Side-chain swaps in a nanobody directed at a bacterial ArsR-type domain

The nanobody covers a surface of a bacterial HTH arsR-type domain-containing protein that runs from a group of helices, across a short loop, to neighbouring strands. The helices present leucines among charged residues, the loop offers an arginine and a proline, and the strand side is rich in lysine. All structures and outcomes described here are computational predictions, not measurements.

Target sequence: MIAQYEKLFKALGDKSRLRILKMLELRPMCVCEIRYILKLSQPTVSGHLKILKEAGLVKDKKNGLWVTYSIKKDRLNNGVLNILKNLEKDSQIRKDLKLVESISREIVSRL

Starting nanobody: EVQLVESGGGLVQAGGSLRLSCAASGRTSGLYSMGWFRQAPGKERTFVARIGWTTGSTYYADSVKGRFTISRDNAKNTVYLQMNSLKPEDTAIYYCAAPVYTDSSGYRDYWGQGTQVTVSS

Backbone model:
């Protein structure tokens, strides 16, 4: 129990991972979309996603040609999302979310 | 799977208001958010507003911020778009959209048929 909570809070202690969680609150995303918005390398983004997955915050599945990440829906994670709600006001988060609404998975997978 | 039905469109004078509704039915347990997009004649479909299903966090396109308000009623699986201070530039077909993720089918976007909003000057 306590080790699980330690892993959870450590996973939340990173700007990139907080940005990923806020984006995934809107919809599932592939690694290609996440790296496009964060402007980070694929290994770096995959590392962040592994940390989030091991903390029980996200899950992944093949969705056609892409591996798609989504928030793992449960009571604990709903509580985490509520703690993070005010991040919707953050200027970087708002920039990220604008891109989430404007990008195409098909287009960004070619970049 | 998931069906989205928009309602509330119509003709309104500039400066007026309209309220759109989008009801989701079917397998709605996988909803992440619901939102509105619009398409003006001869233009690409563009984002208007979205509301997160879990927290109710809201996100707006810059062109509508301060004038439009998105809200939800989770018990009815319905989202609303209150459109105030309408301008002729808001004239478009408004589409409801919902991303859904399930373990069996993965990620899919669902779209409604659209509802026409016309703002006369």
């Amino acid at each position: 129990m306590i080790a699980q909570y330690e892993k959870l809070f450590k996973a939340l202690g990173d700007k990139s991972r907080l940005r990923i969680l806020k984006m995934l609150e809107l919809r599932p995303m592939c690694v290609c979309e996440i790296r496009y918005i964060l402007k980070l390398s694929q290994p770096t983004v995959s590392g962040h996603l592994k940390i989030l997955k091991e903390a029980g915050l996200v899950k992944d599945k093949k969705n056609g040609l892409w591996v798609t990440y989504s928030i793992k829906k449960d009571r604990l994670n709903n509580g985490v999302l509520n703690i993070l709600k005010n991040l919707e006001k953050d200027s970087q988060i708002r920039k990220d979310l604008k891109l989430v609404e404007s990008i195409s998975r098909e287009i960004v997978s070619r970049l | 799977e998931v069906q989205l039905v928009e309602s509330g469109g119509g003709l309104v004078q500039a400066g007026g208001s309209l309220r759109l509704s989008c009801a989701a039915s079917g397998r709605t347990s996988g909803l992440y958010s619901m939102g509105w997009f619009r398409q003006a004649p001869g233009k690409e479909r563009t984002f208007v507003a979205r509301i997160g299903w879990t927290t109710g966090s809201t996100y707006y396109a810059d062109s509508v911020k301060g004038r439009f308000t998105i809200s939800r009623d989770n018990a009815k699986n319905t989202v609303y778009l209150q459109m105030n201070s309408l301008k002729p530039e808001d004239t478009a077909i408004y589409y409801c959209a919902a991303p859904v993720y399930t373990d069996s089918s993965g990620y899919r976007d669902y779209w409604g048929q659209g509802t026409q909003v016309t703002v006369s000057s």

Numbering is sequential along each chain and follows no antibody scheme. In the starting design, CDR1 lies over the target's loop and Lys73, CDR2 and nearby framework residues cover the helices, and CDR3 reaches from the loop to the strands. Each mutant is made from and compared with the current lead, initially this design.

The mutant T55Q/P99W/S105Y/Y107V ranks far lower. Beforehand, CDR2 Thr55 hydrogen-bonds to target Glu25, CDR3 Pro99 and Tyr107 rest on target Arg27, and the binder's Ser105 is peripheral. The mutant cannot be placed reliably on the target, and no single swap can be blamed.

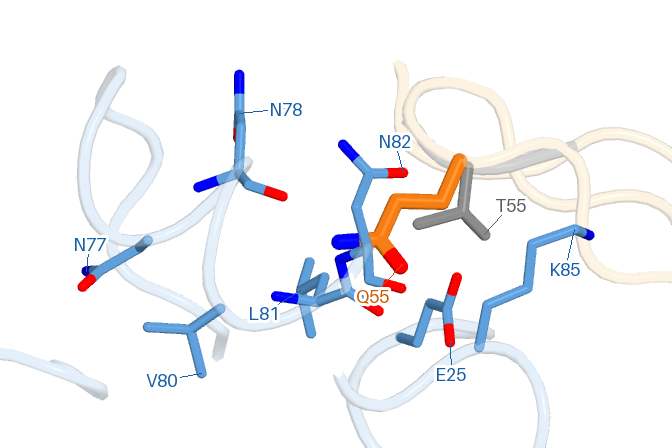
T55Q overlaid on the earlier pose, with the old side chain gray, the new one orange, and target residues including Glu25, Leu81 and Asn82 blue. Each close-up shows one of several predicted models, with close polar atoms joined by dashes; a bond that most other predictions lack is treated as absent in the text.

With Y32A in CDR1, predicted affinity is far lower. The tyrosine lies against target Pro28, Ser70 and Lys73 and hydrogen-bonds to Ser70 and the Ile71 backbone. Alanine can replace neither ring nor hydroxyl, and the lack of a convincing complex suggests that this residue anchors CDR1.

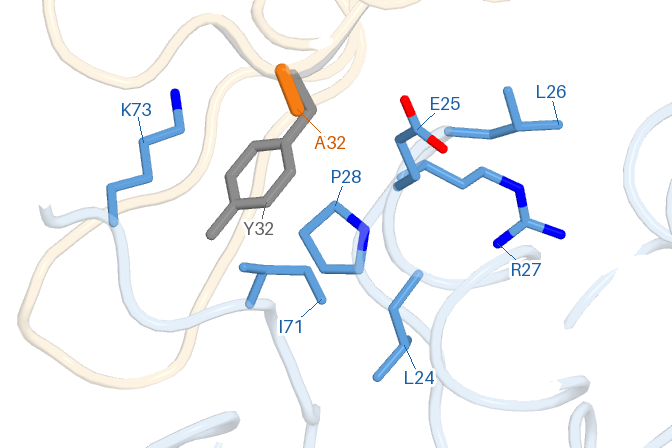
Y32A overlaid on the earlier pose, near target Pro28, Ile71 and Lys73.

T55S in CDR2 is predicted to bind far better and becomes the current lead. Serine keeps the hydrogen bond to target Glu25 and the contact with Leu81, but no longer packs against Glu25 or Asn82. Nearby, new hydrogen bonds join the binder's Gly56 backbone to target Lys85 and its Ser57 to target Lys22. Removing the methyl group probably lets the turn settle against the helices while preserving the useful hydroxyl.

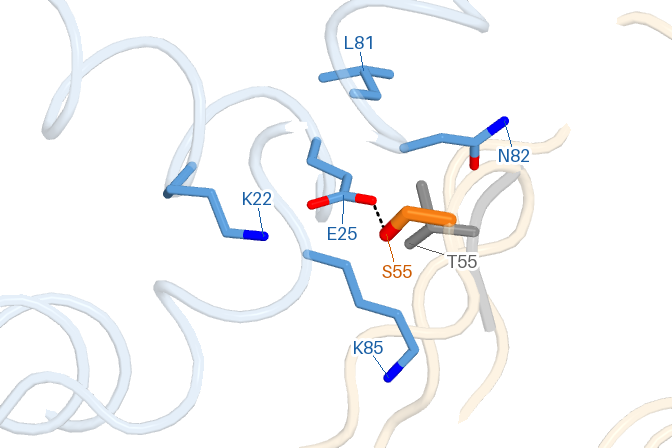
T55S beside target Lys22, Glu25, Leu81 and Lys85.

The combination S57E/T58G/Y59H/Y107F ranks far lower, with no dependable pose. It alters the CDR2 stretch that meets target Lys22, Glu88 and Leu97, along with a CDR3 tyrosine on target Arg27 and Pro28. An acid near Glu88 or a glycine-loosened backbone could be responsible, but the effects cannot be separated.

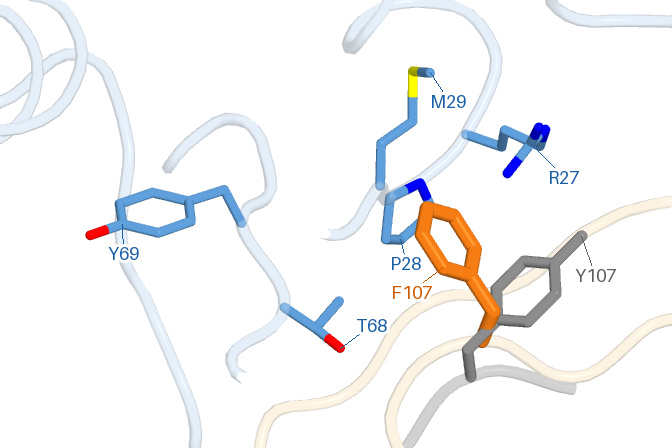
Y107F overlaid on the earlier pose, near target Arg27 and Pro28.

L31D in CDR1 is predicted to bind much worse. Leucine engages target Lys73 through a backbone hydrogen bond, which aspartate could in principle keep. The mutant's placement is nevertheless uncertain, and the contacts do not explain why.

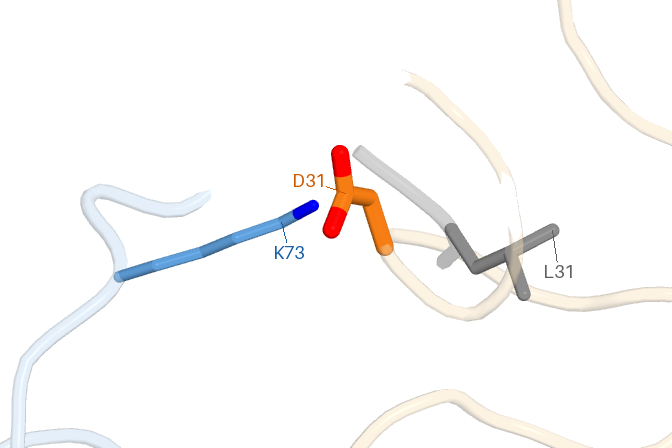
L31D beside target Lys73.

Predicted affinity is also far lower for G52E in CDR2. Glycine only grazes target Glu25 and Leu26, and no reliable complex emerges with glutamate. A long acidic side chain would probably be crowded here and repelled by Glu25.

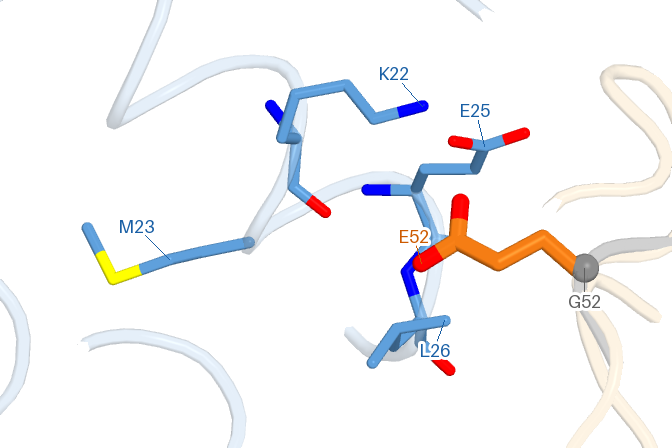
G52E overlaid on the earlier pose, near target Glu25 and Leu26.

T54K, in the same loop, ranks far below the current lead. Threonine sits against target Asn78 and Leu81, whereas the lysine mutant finds no well-defined position. Its length and charge may both be awkward in a spot occupied by a compact, neutral residue.

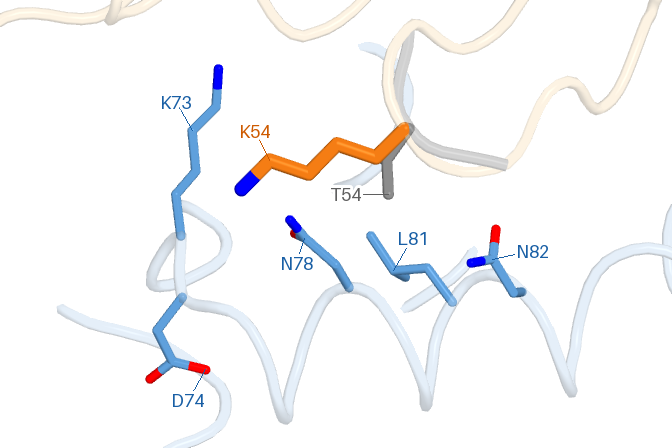
T54K overlaid on the earlier pose, near target Lys73, Asn78 and Leu81.

The CDR2 swap S55P gives much lower predicted affinity. Proline makes no persistent target contact, giving up serine's hydrogen bond to target Glu25 and its packing against Leu81. The bond from the binder's Thr58 backbone to target Glu88 also disappears, and new contacts by binder Tyr32 do not compensate. The missing hydroxyl and constrained backbone are both plausible causes.

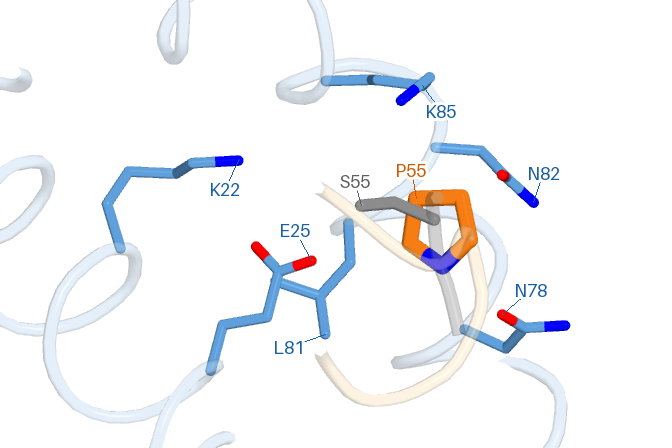
S55P beside target Glu25 and Leu81.

L31M/Y32F/S33T/S55I is predicted to bind worse, and it sits differently on the target. In CDR1, Met31 and Thr33 lose their predecessors' hydrogen bonds to target Lys73 and Leu26, while Phe32 lies on target Leu26 and Arg27. CDR2 residue 55 leaves target Glu25 for Leu97, Lys98 and Glu101. With the whole interface shifted, little can be inferred about any one swap.

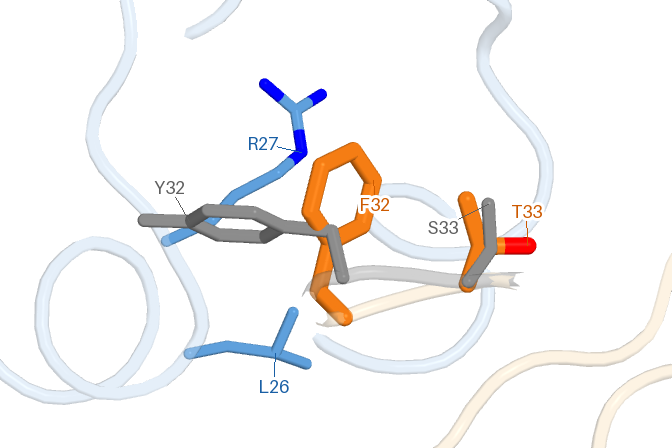
Y32F/S33T near target Leu26 and Arg27, with the old binder overlaid on the new pose.

G30Q/S57Q/Y59E/Y107W, spanning all three CDRs, ranks far lower and yields no trustworthy pose. The binder's Ser57 had bonded to target Lys22, and its Tyr59 had covered target Leu97, Lys98 and Glu101. Replacing that ring with an acid near a target glutamate may be costly, although the other swaps, all to larger residues, could matter as much.

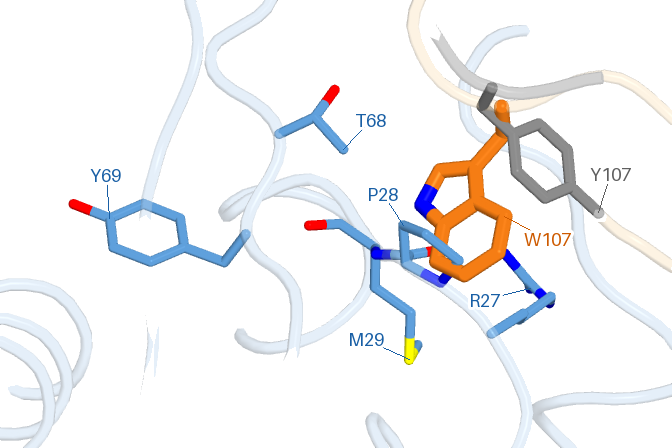
Y107W overlaid on the earlier pose, near target Arg27 and Pro28.

For S29F/L31M/S33T/S55T, predicted affinity is far lower. In the current lead, CDR1 residues 29 and 31 bond through their backbones to target Lys73, and CDR1 Ser33 bonds to the backbone of target Leu26. The mutant's contacts cannot be assigned with confidence. Restoring threonine at CDR2 position 55 undoes an earlier gain and probably contributes.

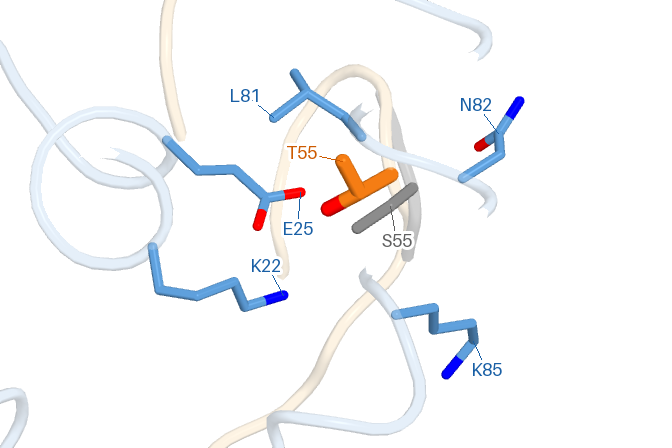
S55T overlaid on the earlier pose, near target Glu25 and Leu81.

Y101E in CDR3 ranks higher and joins T55S in the current lead. Tyrosine had leaned on target Pro28, Lys61 and Thr68, while glutamate only brushes Lys59, Lys61 and Ser70. The binder's Thr102 gains a backbone hydrogen bond to target Lys61, although its Tyr32 loses the bond to target Ile71. An acid facing two lysines plausibly supplies enough attraction to outweigh the lost packing.

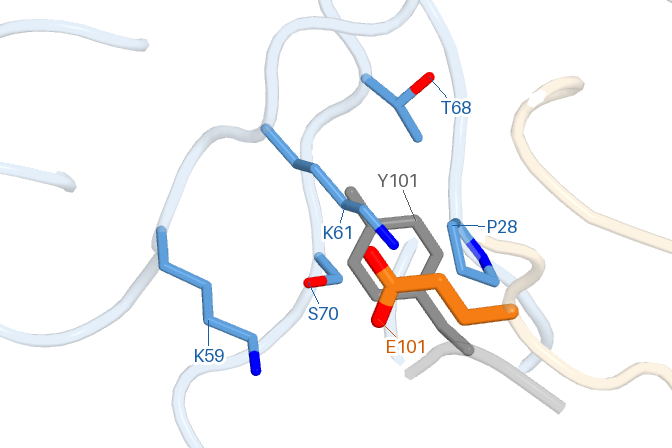
Y101E among target Pro28, Lys59, Lys61 and Thr68.

The CDR3 swap P99V is predicted to bind worse. The residue's contact moves from target Arg27 to Pro28. Hydrogen bonds are gained elsewhere, but binder Ser33 stops packing against target Leu26, and binder Thr54 against target Asn78 and Leu81. These changes suggest a less favorable seating of CDR1 and CDR2.

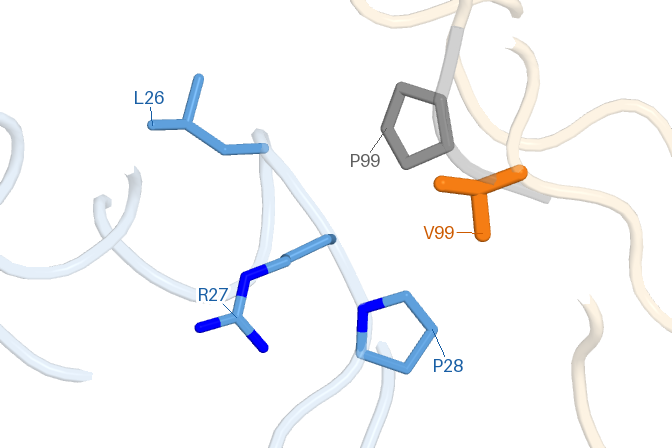
P99V beside target Leu26, Arg27 and Pro28.

G106P, also in CDR3, leaves the ranking about the same and is not kept. Proline packs against target Asn63, Thr68 and Arg105, where glycine had hardly any contact. Added contact at this edge appears to bring little net benefit.

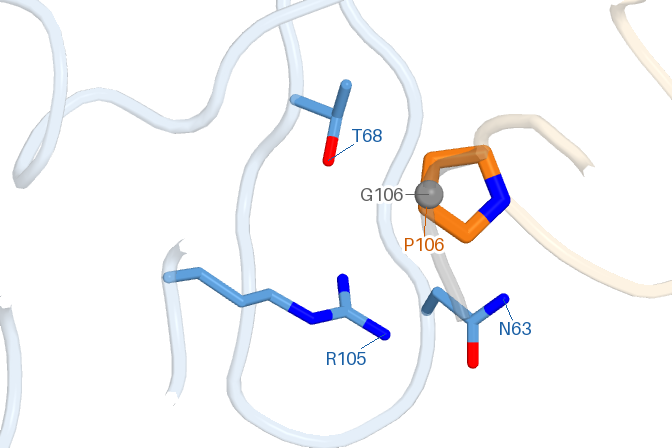
G106P beside target Asn63, Thr68 and Arg105.

Predicted affinity is essentially unchanged by the neighbouring swap S105Y, so the current lead stands. A backbone hydrogen bond to target Arg105 gives way to one with target Asn63. Because both residues interact through the main chain, the side chain may matter little.

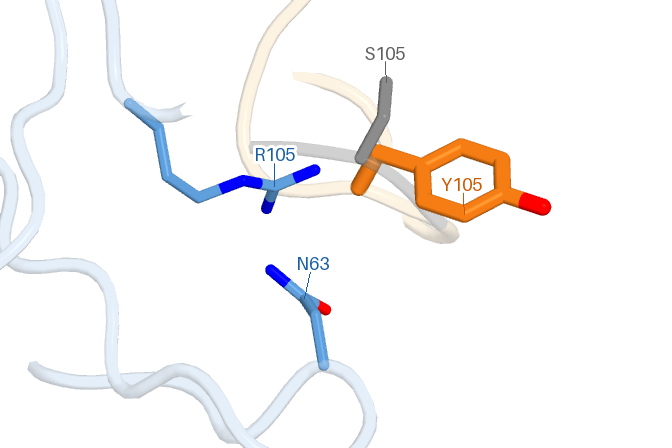
S105Y beside target Asn63 and Arg105.

L31I/Y32F/G52A/P99V is predicted to bind better, and all four swaps enter the current lead. In CDR1, Ile31 keeps the backbone bond to target Lys73, and Phe32 keeps the ring against target Pro28, Ser70 and Lys73. The tyrosine it replaces was no longer hydrogen-bonding to the target, so its hydroxyl may have been dispensable. CDR2 Ala52 now packs against target Glu25, suggesting room for a methyl group, and CDR3 Val99 rests on target Arg27 as proline did. No swap can be credited individually, and since P99V alone ranks lower, its partners either offset or alter its effect.

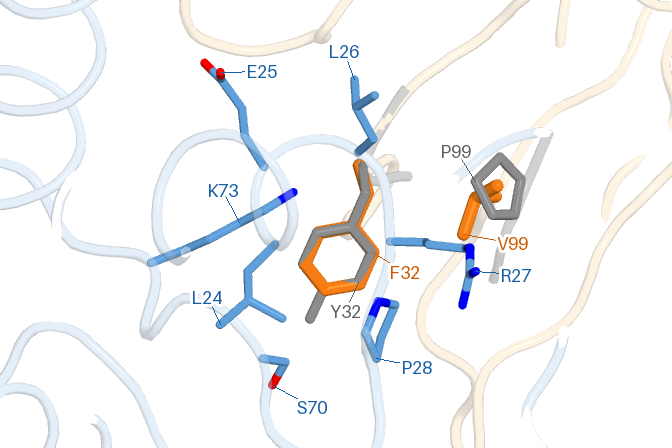
Y32F/P99V among target Arg27, Pro28, Ser70 and Lys73.

T54W in CDR2 ranks lower. Despite its size, tryptophan merely skims target Asn78 and Asn82, losing threonine's packing against Asn78 and Leu81. The indole is probably too large to settle into the same space.

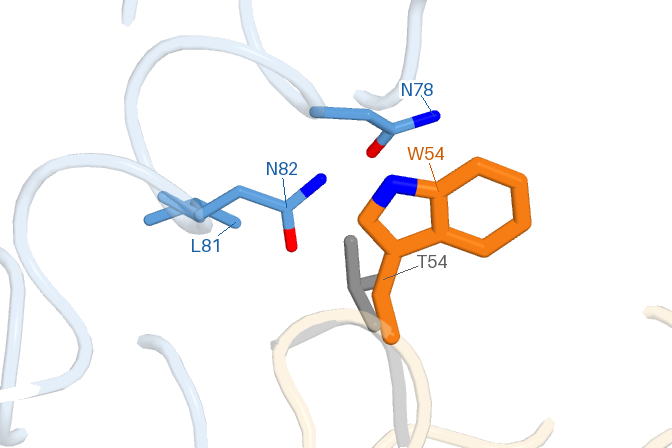
T54W beside target Asn78, Leu81 and Asn82.

T54V/S57R/T58H/E101Q has far lower predicted affinity and no credible docked arrangement. In the current lead, CDR2 Ser57 hydrogen-bonds to target Lys22 and the Lys85 backbone, and CDR3 Glu101 forms a salt bridge with target Lys59. Arginine would bring positive charge toward lysines and glutamine would remove the salt bridge, though neither effect is isolated from the two threonine swaps.

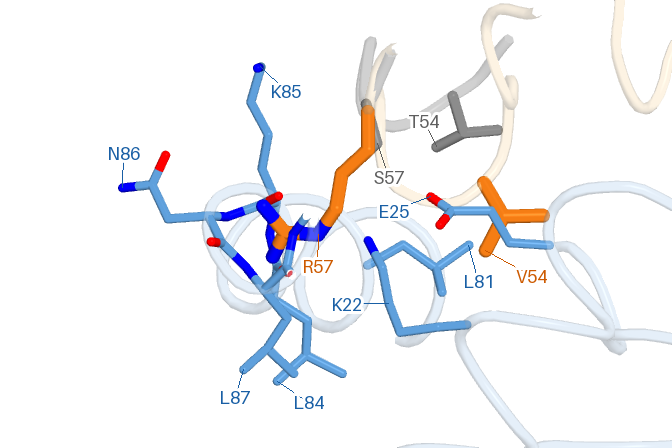
T54V/S57R overlaid on the earlier pose, near target Lys22, Leu81, Lys85 and Glu88.

With T54H, the nanobody is predicted to bind worse. Histidine retains this CDR2 position's contact with target Asn78 but loses Leu81, again suggesting that compact threonine fits better than a larger residue.

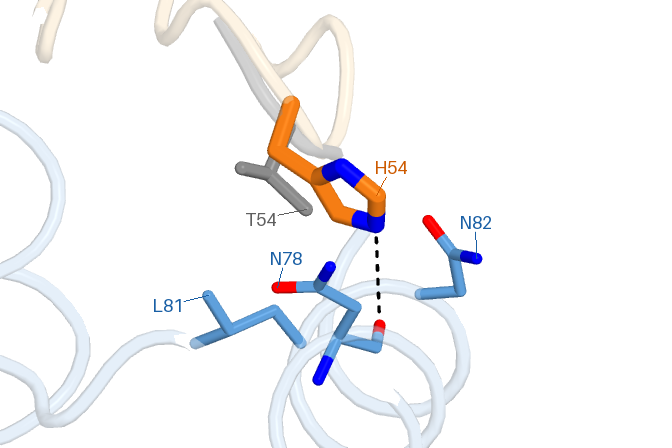
T54H beside target Asn78, Leu81 and Asn82.

The best design overall carries L31I/Y32F/G52A/T55S/P99V/Y101E. It ranks far higher than the starting nanobody, and its interface is predicted with confidence.

Final sequence: EVQLVESGGGLVQAGGSLRLSCAASGRTSGIFSMGWFRQAPGKERTFVARIAWTSGSTYYADSVKGRFTISRDNAKNTVYLQMNSLKPEDTAIYYCAAVVETDSSGYRDYWGQGTQVTVSS

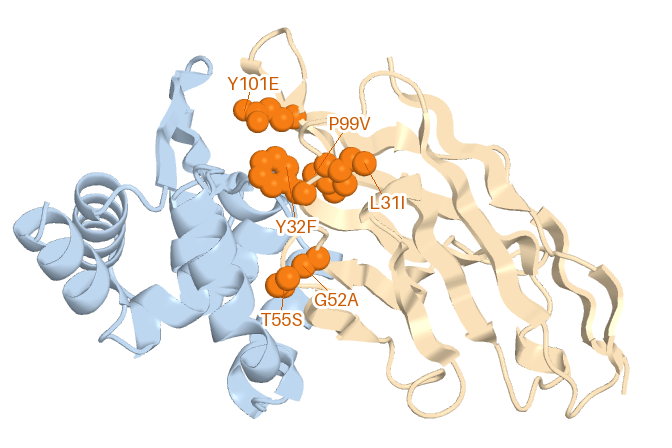
The final complex, with the target pale blue, the binder pale orange, and side chains that differ from the start as orange spheres.

Against the target's helices, the predictions favor small residues in CDR2. The clearest case is serine at binder position 55, which hydrogen-bonds to target Glu25. Around it, the binder's Ala52 touches the same glutamate, its Thr54 fits against target Asn78 and Leu81, and its Ser57 bonds to target Lys22 and Lys85. Binder Tyr59 covers target Leu26 and Leu97, while framework Arg50 and Asp62, never varied, form salt bridges with target Glu101 and Lys98, respectively.

Over the loop and strands, the favored binder has an aromatic ring at position 32 on target Pro28, a serine at 33 bonding to the backbone of target Leu26, and an acid at 101 facing target Lys59 and Lys61. Binder positions 99 and 107 add packing against target Arg27 and Pro28. The predictions disfavor removing the binder's ring at 32, acids at 31 or 52, long or bulky residues at 54, and proline or threonine at 55, and they show no gain from the larger residues tried singly at 105 and 106.